# Mutating a helical minibinder against CheW

The target was the chemotaxis protein CheW from Gammaproteobacteria: MNCFRGSCNVTEHDAQQPSLSSAGDGESWIGFTLAGQNYAAPVARVQEVIRPQDIAPVPGAPPAMRGLMNLRGRLLPVLDGRMRLALRGGVSFDDAAVRVLVFDSDGEKTGLLVEAVGELVQIDESAVGQPPAGRATRVHDPVRGVVRNATGFTALLDVTRLCDPVAITGDSLNDAGGPP

The starting binder had 72 residues: PNDIIYIIRQFLEMLERWFRKLEEKMRRRDDDDDDDDDDDEDRRIRRAIRNLYRFYESLEQFLRRLESFDNQ

Backbone model:
């Protein structure tokens, strides 16, 4: 492992950065929380992180779709992170830490409403474990793996699966709102 | 303008793009003589198409009612 000793000093300004960055070769991921659980998505797939704007609900939308948000004159769908990940309840706007992660998937933009955004971490793919056995092997499950780090376990998201129209409209998401 | 009709029309256009993606997924699976685990996935895609069609129709009908009131 040739050290970026000179360059490591440049790329990591805080000595308190998570130790994953000091392990070297991982892709950068952005951490966030939902329902007290840690998640991460690849930074390369995140276009921006913003405070929620007015999100206009649409009658009959899939349950995971919180609504549409106008971002600089363009509308994009915003998913409720709790609903999309099959967690209890929905994201509450009462907390000032709530953010929208804007992803780019297949040339379209999709927002994910999350309860807090954390720090950037480096993830070594060799350290990625399988999701717990109870998450099943369903191809649409947005959790692709887990890692253990200094703060506990973090679930890694596959953005393509997260934003997939089949997953948004075809899973049990319409059970509560739509007829069969 | 922040006309609700405009917003709904834009959302219908997004749903049409989603329809095309779902239909293409179904077409490719029909052509490939799929793997044996695809009954569940085929069921999911068919359910997604059905749900999206019902949602699209319901919203289009709602939009037509709004447009009718504006013309009156």
């Amino acid at each position: 492992m040739n050290c970026f000793r000179g360059s490591c000093n440049v790329t990591e300004h805080d000595a308190q950065q998570p130790s994953l960055s000091s392990a070297g070769d991982g892709e950068s991921w952005i951490g966030f929380t939902l329902a007290g659980q840690n998640y991460a998505a690849p930074v390369a797939r995140v276009q921006e992180v913003i405070r929620p704007q007015d999100i206009a609900p649409v009658p009959g939308a899939p349950p995971a779709m919180r609504g549409l948000m106008n971002l600089r004159g363009r509308l994009l769908p915003v998913l409720d992170g709790r609903m999309r990940l099959a967690l209890r309840g929905g994201v509450s706007f009462d907390d000032a830490a709530v953010r929208v992660l804007v992803f780019d998937s297949d040339g379209e933009k999709t927002g994910l409403l999350v309860e807090a955004v954390g720090e950037l971490v480096q993830i070594d793919e060799s350290a990625v474990g399988q999701p717990p056995a109870g998450r099943a092997t369903r191809v649409h499950d947005p959790v692709r793996g887990v890692v253990r780090n200094a703060t506990g376990f973090t679930a890694l998201l596959d953005v393509t699966r997260l934003c997939d129209p089949v997953a948004i409209t075809g899973d049990s998401l319409n059970d509560a709102g739509g007829p069969p | 303008p922040n006309d609700i009709i405009y917003i709904i029309r834009q959302f219908l256009e997004m749903l049409e793009r989603w329809f095309r993606k779902l239909e293409e997924k179904m077409r490719r699976r029909d052509d490939d003589d799929d793997d044996d685990d695809d009954d569940d996935e085929d069921r999911r895609i068919r359910r997604a198409i059905r749900n999206l069609y019902r949602f699209y129709e319901s919203l289009e009908q709602f939009l037509r009612r709004l447009e009718s009131f504006d013309n009156q």

The site on CheW included a loop from Ala56 to Met65, a strand surface carrying Leu68, Leu75 and Pro77, and a helical stretch around Val166 and Thr169, with the acidic Asp106, Glu108 and Asp164 nearby. The binder lay against it with two helices. All structures and binding effects here were computed, and none was measured.

Each design was made from the best one so far, called the parent, and compared with it. Mutations always refer to the binder.

## Design 1: E41I, R44T, N51L

After E41I, R44T and N51L, the binder was predicted to hold the target more loosely than the parent did. In the parent's second helix, Glu41 grazed target Val139, Arg44 rested on target His140, and Asn51 hydrogen-bonded to the backbone of target Thr169. Leucine's side chain cannot make that bond, but the variant had no reliable pose, so the cause remained open.

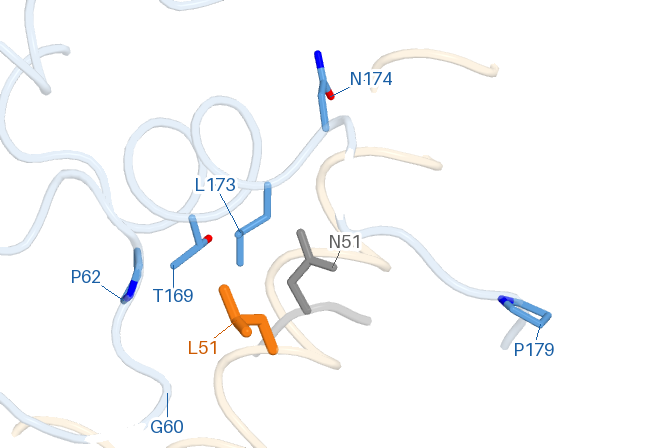
N51L near target Pro62, Thr169 and Leu173, with the old side chain gray, the new one orange and target residues blue. Each close-up shows one of several predicted models, with close polar atoms joined by dashes; a bond that most other predictions lack is treated as absent in the text.

## Design 2: K21R, M26L

The predicted affinity of the K21R, M26L variant came out even with the parent's. On the first helix, Lys21 had formed a salt bridge with target Glu108, and Arg21 paired with target Asp106 instead, apparently a fair trade. Neither methionine nor leucine at 26 touched the target steadily.

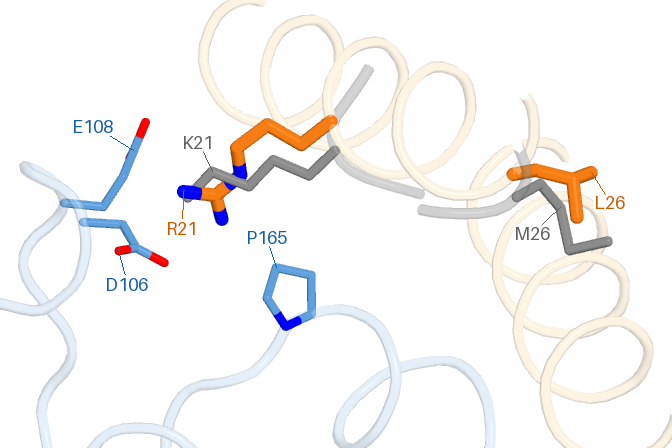
K21R and M26L, with target Asp106, Glu108 and Pro165.

## Design 3: K25R, F62R

With K25R and F62R, the binder was likely on par with the parent in predicted binding. Lys25 had only brushed the target, whereas Arg25 made a salt bridge with target Asp164. Arg62 leaned on target Pro59, where Phe62 had lacked a steady contact. These additions brought no net gain, and the starting design remained the parent.

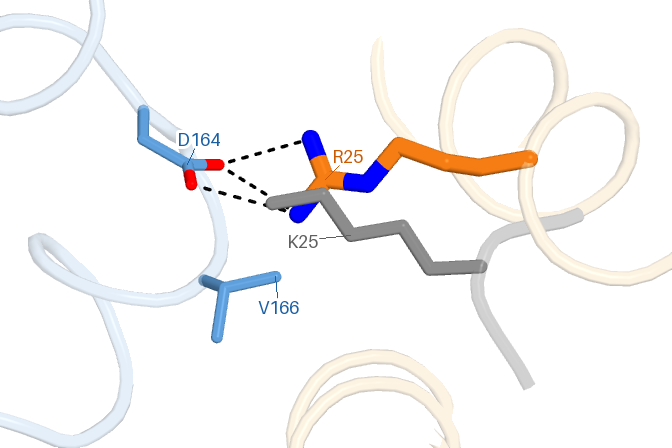
K25R beside target Asp164 and Val166.

## Design 4: K21F, K25Q

Owing to K21F and K25Q, the modelled complex weakened, and no dependable pose emerged. The pair removed positive charges facing the target's acidic patch, including the one that had paired with Glu108. Lost charge complementarity was a plausible cause, though neither mutation was tested alone.

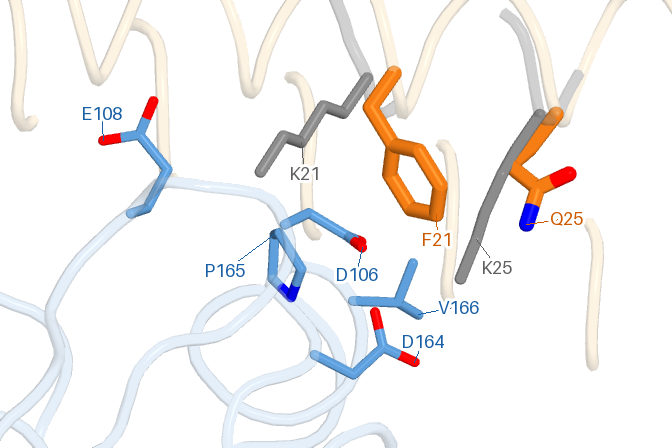
K21F and K25Q, with target Asp106, Glu108 and Asp164.

## Design 5: F11H, R17N

After F11H and R17N, the predicted grip was looser than the parent's. On the first helix, Phe11 had sat against target Val58, Met65 and Leu68, while Arg17 had a salt bridge to target Glu108. Histidine is more polar than that greasy patch would probably favor, and asparagine is short and uncharged. The variant could not be placed reliably, so either might have mattered.

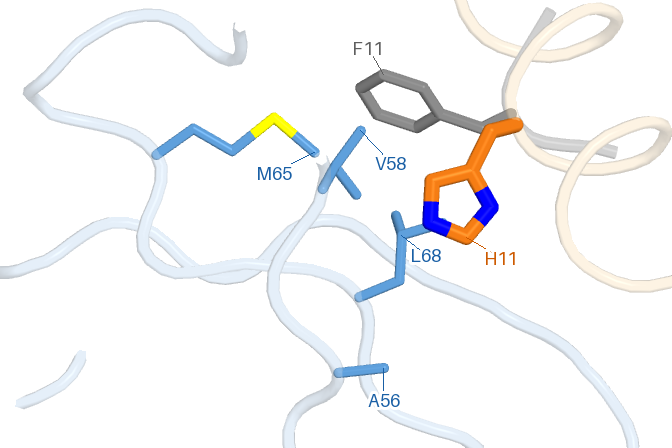
F11H among target Val58, Met65 and Leu68.

## Design 6: R17Q, A48M

The R17Q, A48M variant came out behind the parent in predicted affinity, with an uncertain binding pose. Glutamine gave up the charge that paired with target Glu108. Ala48, on the second helix, had fitted against target Val166 and Thr169, where methionine may have been too large.

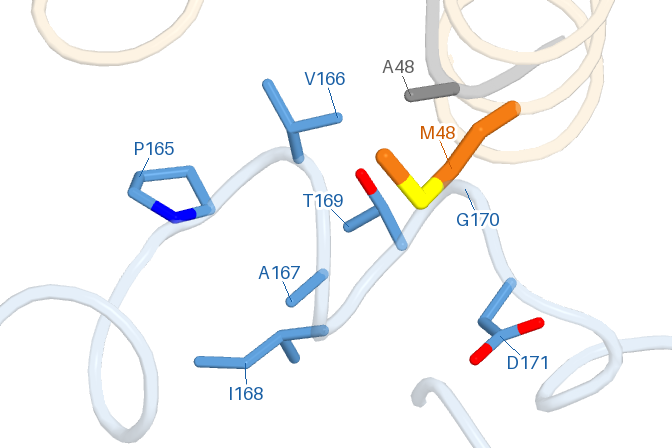
A48M, with the variant laid onto the parent's pose, near target Val166, Thr169 and Gly170.

## Design 7: R17H, A48H

R17H with A48H likely made a poorer binder than the parent, according to the prediction. Again no trustworthy pose appeared. Histidine is mostly neutral, a poor stand-in for Arg17 opposite target Glu108, and much bulkier than Ala48. As in design 6, the effects of charge and size could not be separated.

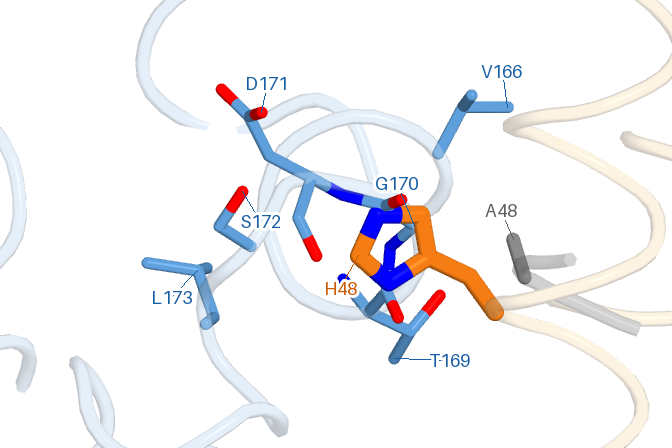
A48H, with the variant laid onto the parent's pose, near target Val166, Thr169 and Leu173.

## Design 8: M14I, K21R, F55Y

Owing to M14I, K21R and F55Y, the modelled complex strengthened, and this became the parent. Tyr55, on the second helix, kept phenylalanine's packing against target Gly60, Ala61 and Pro62 and added hydrogen bonds to the backbone of target Pro59 and Ala61. Arg21 switched from target Glu108 to Asp106 and touched target Pro165. Ile14 only skimmed the strand surface where Met14 had rested on target Pro77.

Tyrosine's hydroxyl was an appealing explanation, since K21R had brought no gain in design 2, but no variant isolated it.

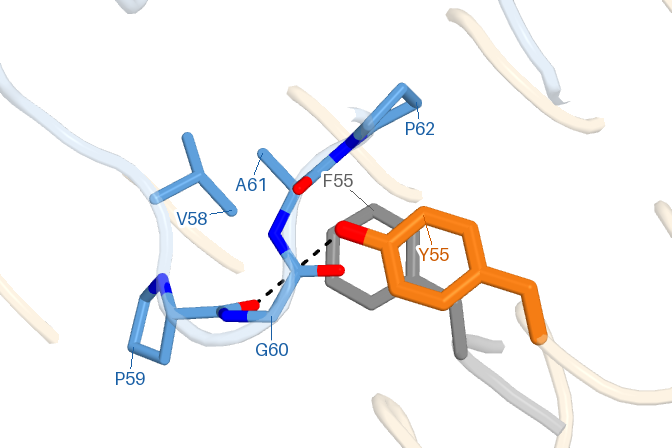
F55Y against the target loop from Val58 to Pro62.

## Design 9: Q10A, K25R

After Q10A and K25R, the binder was predicted to hold on far more tightly than the parent, and it became the new parent. Ala10 kept Gln10's contact with target Leu75, using a small, helix-friendly side chain suited to a nonpolar neighbor. Arg25 reached target Asp164, which Lys25 had not held, and binder Leu22 gained contact with target Pro165.

The same salt bridge had appeared in design 3 without a net gain, so the improvement may have depended on Ala10 or on the other differences between those designs.

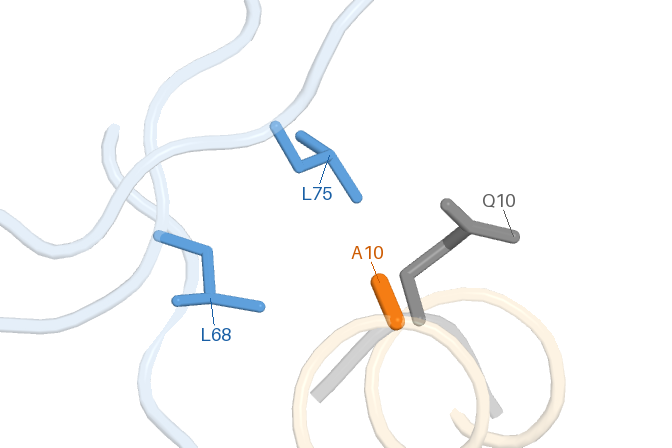
Q10A next to target Leu68 and Leu75.

## Design 10: N2R, E13G

The predicted affinity of the N2R, E13G variant matched the parent's. Neither position 2, in the opening loop, nor 13, in the first helix, contacted the target steadily before or after. Elsewhere, binder Asn51 gained a hydrogen bond to the backbone of target Thr169, while binder Tyr55 lost its bond to target Ala61. Design 9 remained the parent.

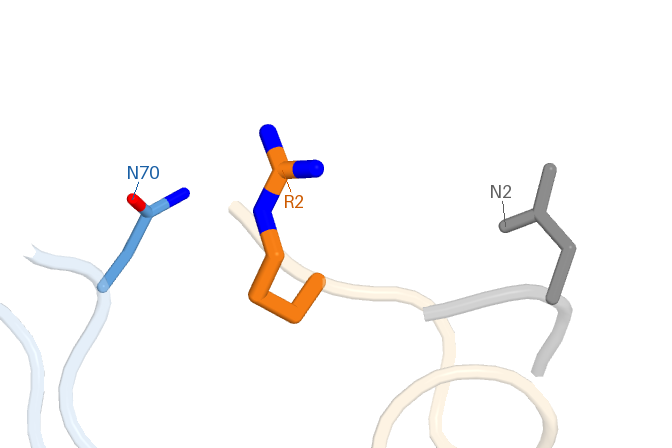
N2R, with the old binder laid onto the new pose, and target Asn70.

## Design 11: I45W, L52H

With I45W and L52H, the binder was expected to be poorer than the parent. On the second helix, Ile45 had lightly touched target Val166, and Trp45 found no steady partner. His52 kept Leu52's packing on target Thr169 and added a hydrogen bond to it, while binder Tyr55 lost its bond to target Ala61. Burying a polar ring may have cost more than the new bond returned, though tryptophan could also have been responsible.

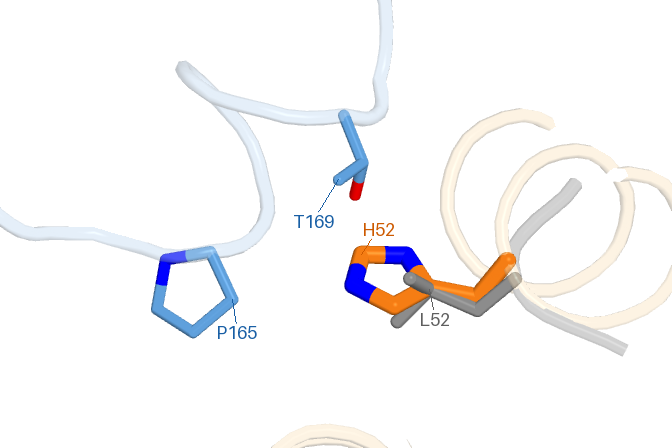
L52H beside target Pro165 and Thr169.

## Design 12: I8P, R21K, N51T

Owing to I8P, R21K and N51T, the modelled complex weakened sharply. Pro8 lost Ile8's faint contact with target Pro59. Lys21 lay against target Glu108, giving up arginine's salt bridge to target Asp106 and its contact with target Pro165. Thr51 packed on target Thr169, where Asn51 had only grazed nearby residues.

Proline lacks the backbone NH that a helix needs, so a disturbed first helix was a reasonable suspect, although the lost salt bridge may have contributed.

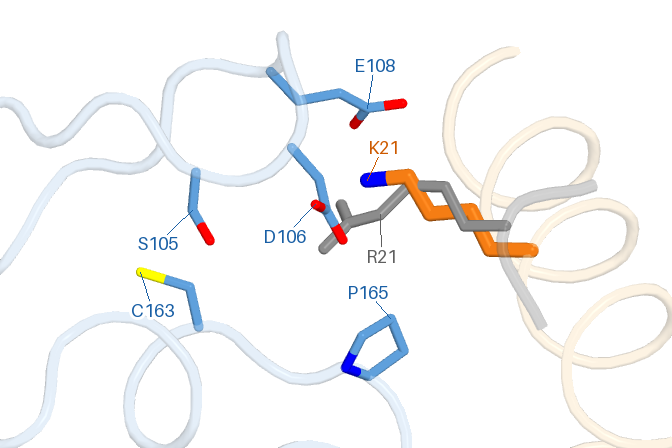
R21K, with target Asp106, Glu108 and Pro165.

## Design 13: W18R, S58H

After W18R and S58H, the predicted hold was far looser than the parent's, and the binder shifted. Trp18, midway along the first helix, had covered target Pro77, Pro165, Ile168 and Thr169. Arg18 kept part of that packing and hydrogen-bonded to target Thr110 and the backbone of target Lys109. His58 lost Ser58's contact with target Pro179, and binder Leu22 came off target Val166. The new polar contacts probably could not replace a broad aromatic ring on this largely nonpolar surface.

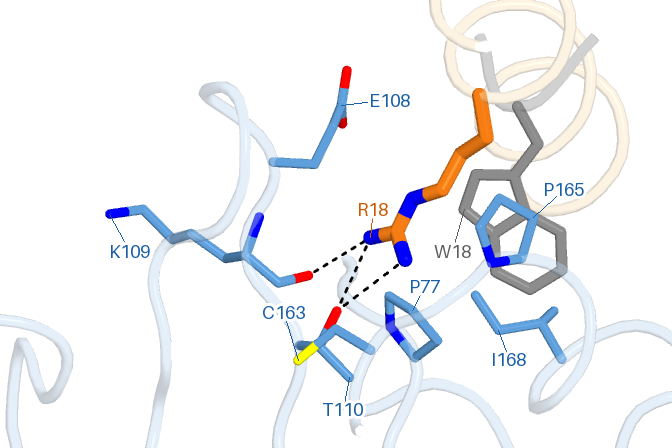
W18R among target Pro77, Glu108, Thr110, Pro165 and Ile168.

## Design 14: F11Y, E41M

The F11Y, E41M variant fell behind the parent in predicted affinity. Tyr11 retained Phe11's contacts with target Val58, Met65 and Leu68 and added target Ala61. Met41 settled on target Val139 and His140, where Glu41 had hardly touched. These extra contacts did not explain the decline. Possibly the tyrosine hydroxyl paid a cost for entering a hydrophobic patch with no hydrogen-bond partner.

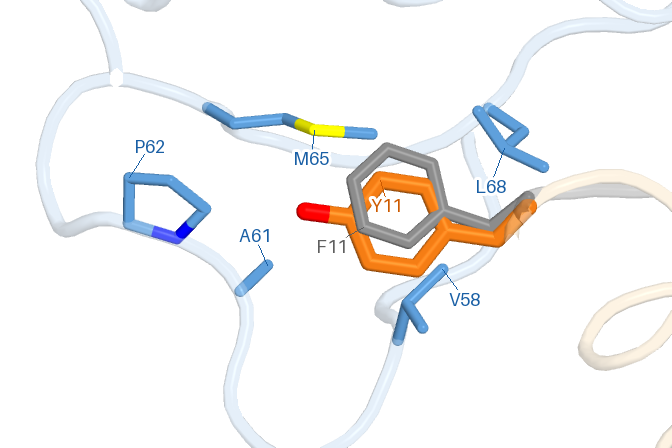
F11Y among target Val58, Ala61, Met65 and Leu68.

## Design 15: R44A, L59T

R44A with L59T likely gave a better binder than the parent, by prediction, and was carried forward. Both second-helix positions lost contact: Arg44 had rested on target Val139, while Ala44 just brushed target His140 and Val166, and Thr59 dropped Leu59's light touch on target Val58 and Pro59.

Elsewhere, binder Arg21 gained a salt bridge to target Glu108, and binder Asn51 bonded to the backbone of target Thr169. Binder Phe11 traded target Leu68 for Ala61, and binder Tyr55 lost its hydrogen bonds to the loop. Smaller side chains may have let the helices settle differently, but the contacts gave no clear answer.

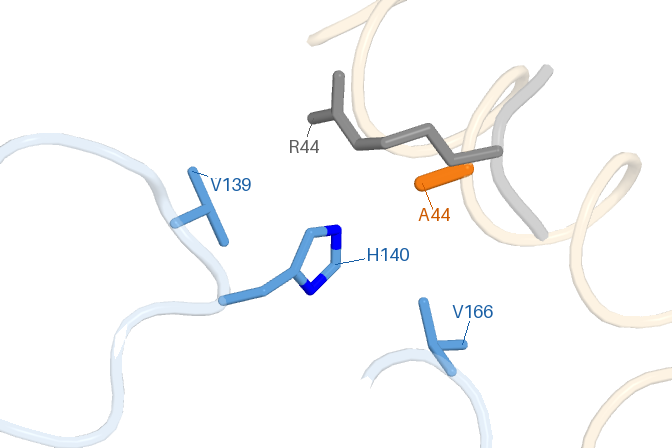
R44A near target Val139, His140 and Val166.

## Design 16: I7F, R17E, A48K

Owing to I7F, R17E and A48K, the modelled complex became much weaker, and the pose moved. Phe7 kept Ile7's contacts with target Ala56 and Leu75 and extended to target Val58 and Leu68. Glu17 replaced the salt bridge to target Glu108 with a like charge close by. Lys48 left target Val166 for Thr169, Ser172 and Leu173. Charge repulsion and crowding at 48 both fitted designs 6 and 7, but neither was isolated.

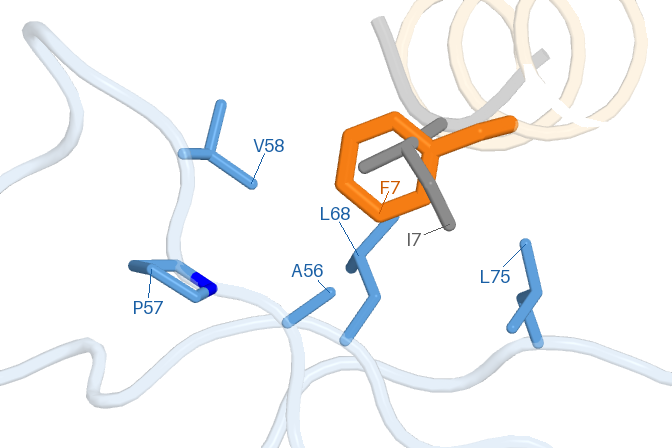
I7F against target Ala56, Val58, Leu68 and Leu75.

## The best design

Design 15 was the best overall, carrying Q10A, M14I, K21R, K25R, R44A, F55Y and L59T. It was predicted to bind far better than the start, with a confidently modelled interface.

Its sequence was: PNDIIYIIRAFLEILERWFRRLEERMRRRDDDDDDDDDDDEDRAIRRAIRNLYRYYESTEQFLRRLESFDNQ

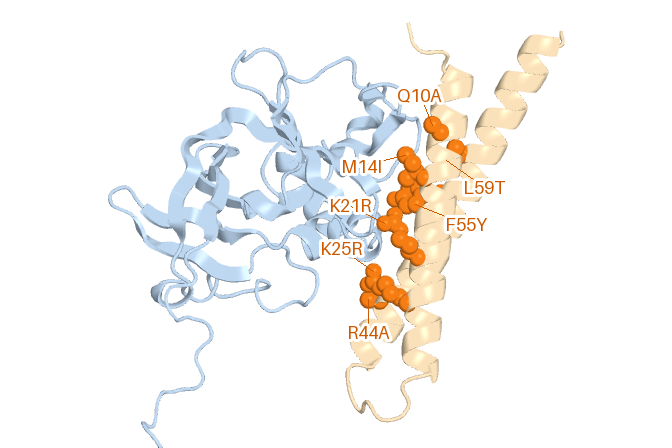
The final complex, with the target pale blue, the binder pale orange and side chains that differ from the start as orange spheres.

## What this target wants

The predictions favored a nonpolar face on the binder's first helix: Ile7 and a small Ala10 on target Leu75, Phe11 against target Val58 and Met65, Ile14 on target Leu68 and Pro77, Trp18 across target Pro77, Pro165 and Ile168, and Leu22 on target Val166. Alongside it they favored positive charge, with binder Arg17 and Arg21 facing target Glu108 and Arg25 facing target Asp164.

On the second helix, they favored small residues at 44 and 48, Asn51 and Leu52 at target Thr169, and an aromatic ring at 55 against the target's Gly60 to Pro62 loop. Tyrosine served there even without its hydrogen bonds. Binder positions 2, 13 and 26 appeared tolerant.

The predictions argued against removing or reversing the charge at 17, removing the charges at 21 and 25, putting more polar groups at 11, 18 or 52, enlarging 48, and placing proline inside the first helix. Since mutations always came in groups, each of these preferences was an inference. Extra contacts alone were a poor guide to predicted binding.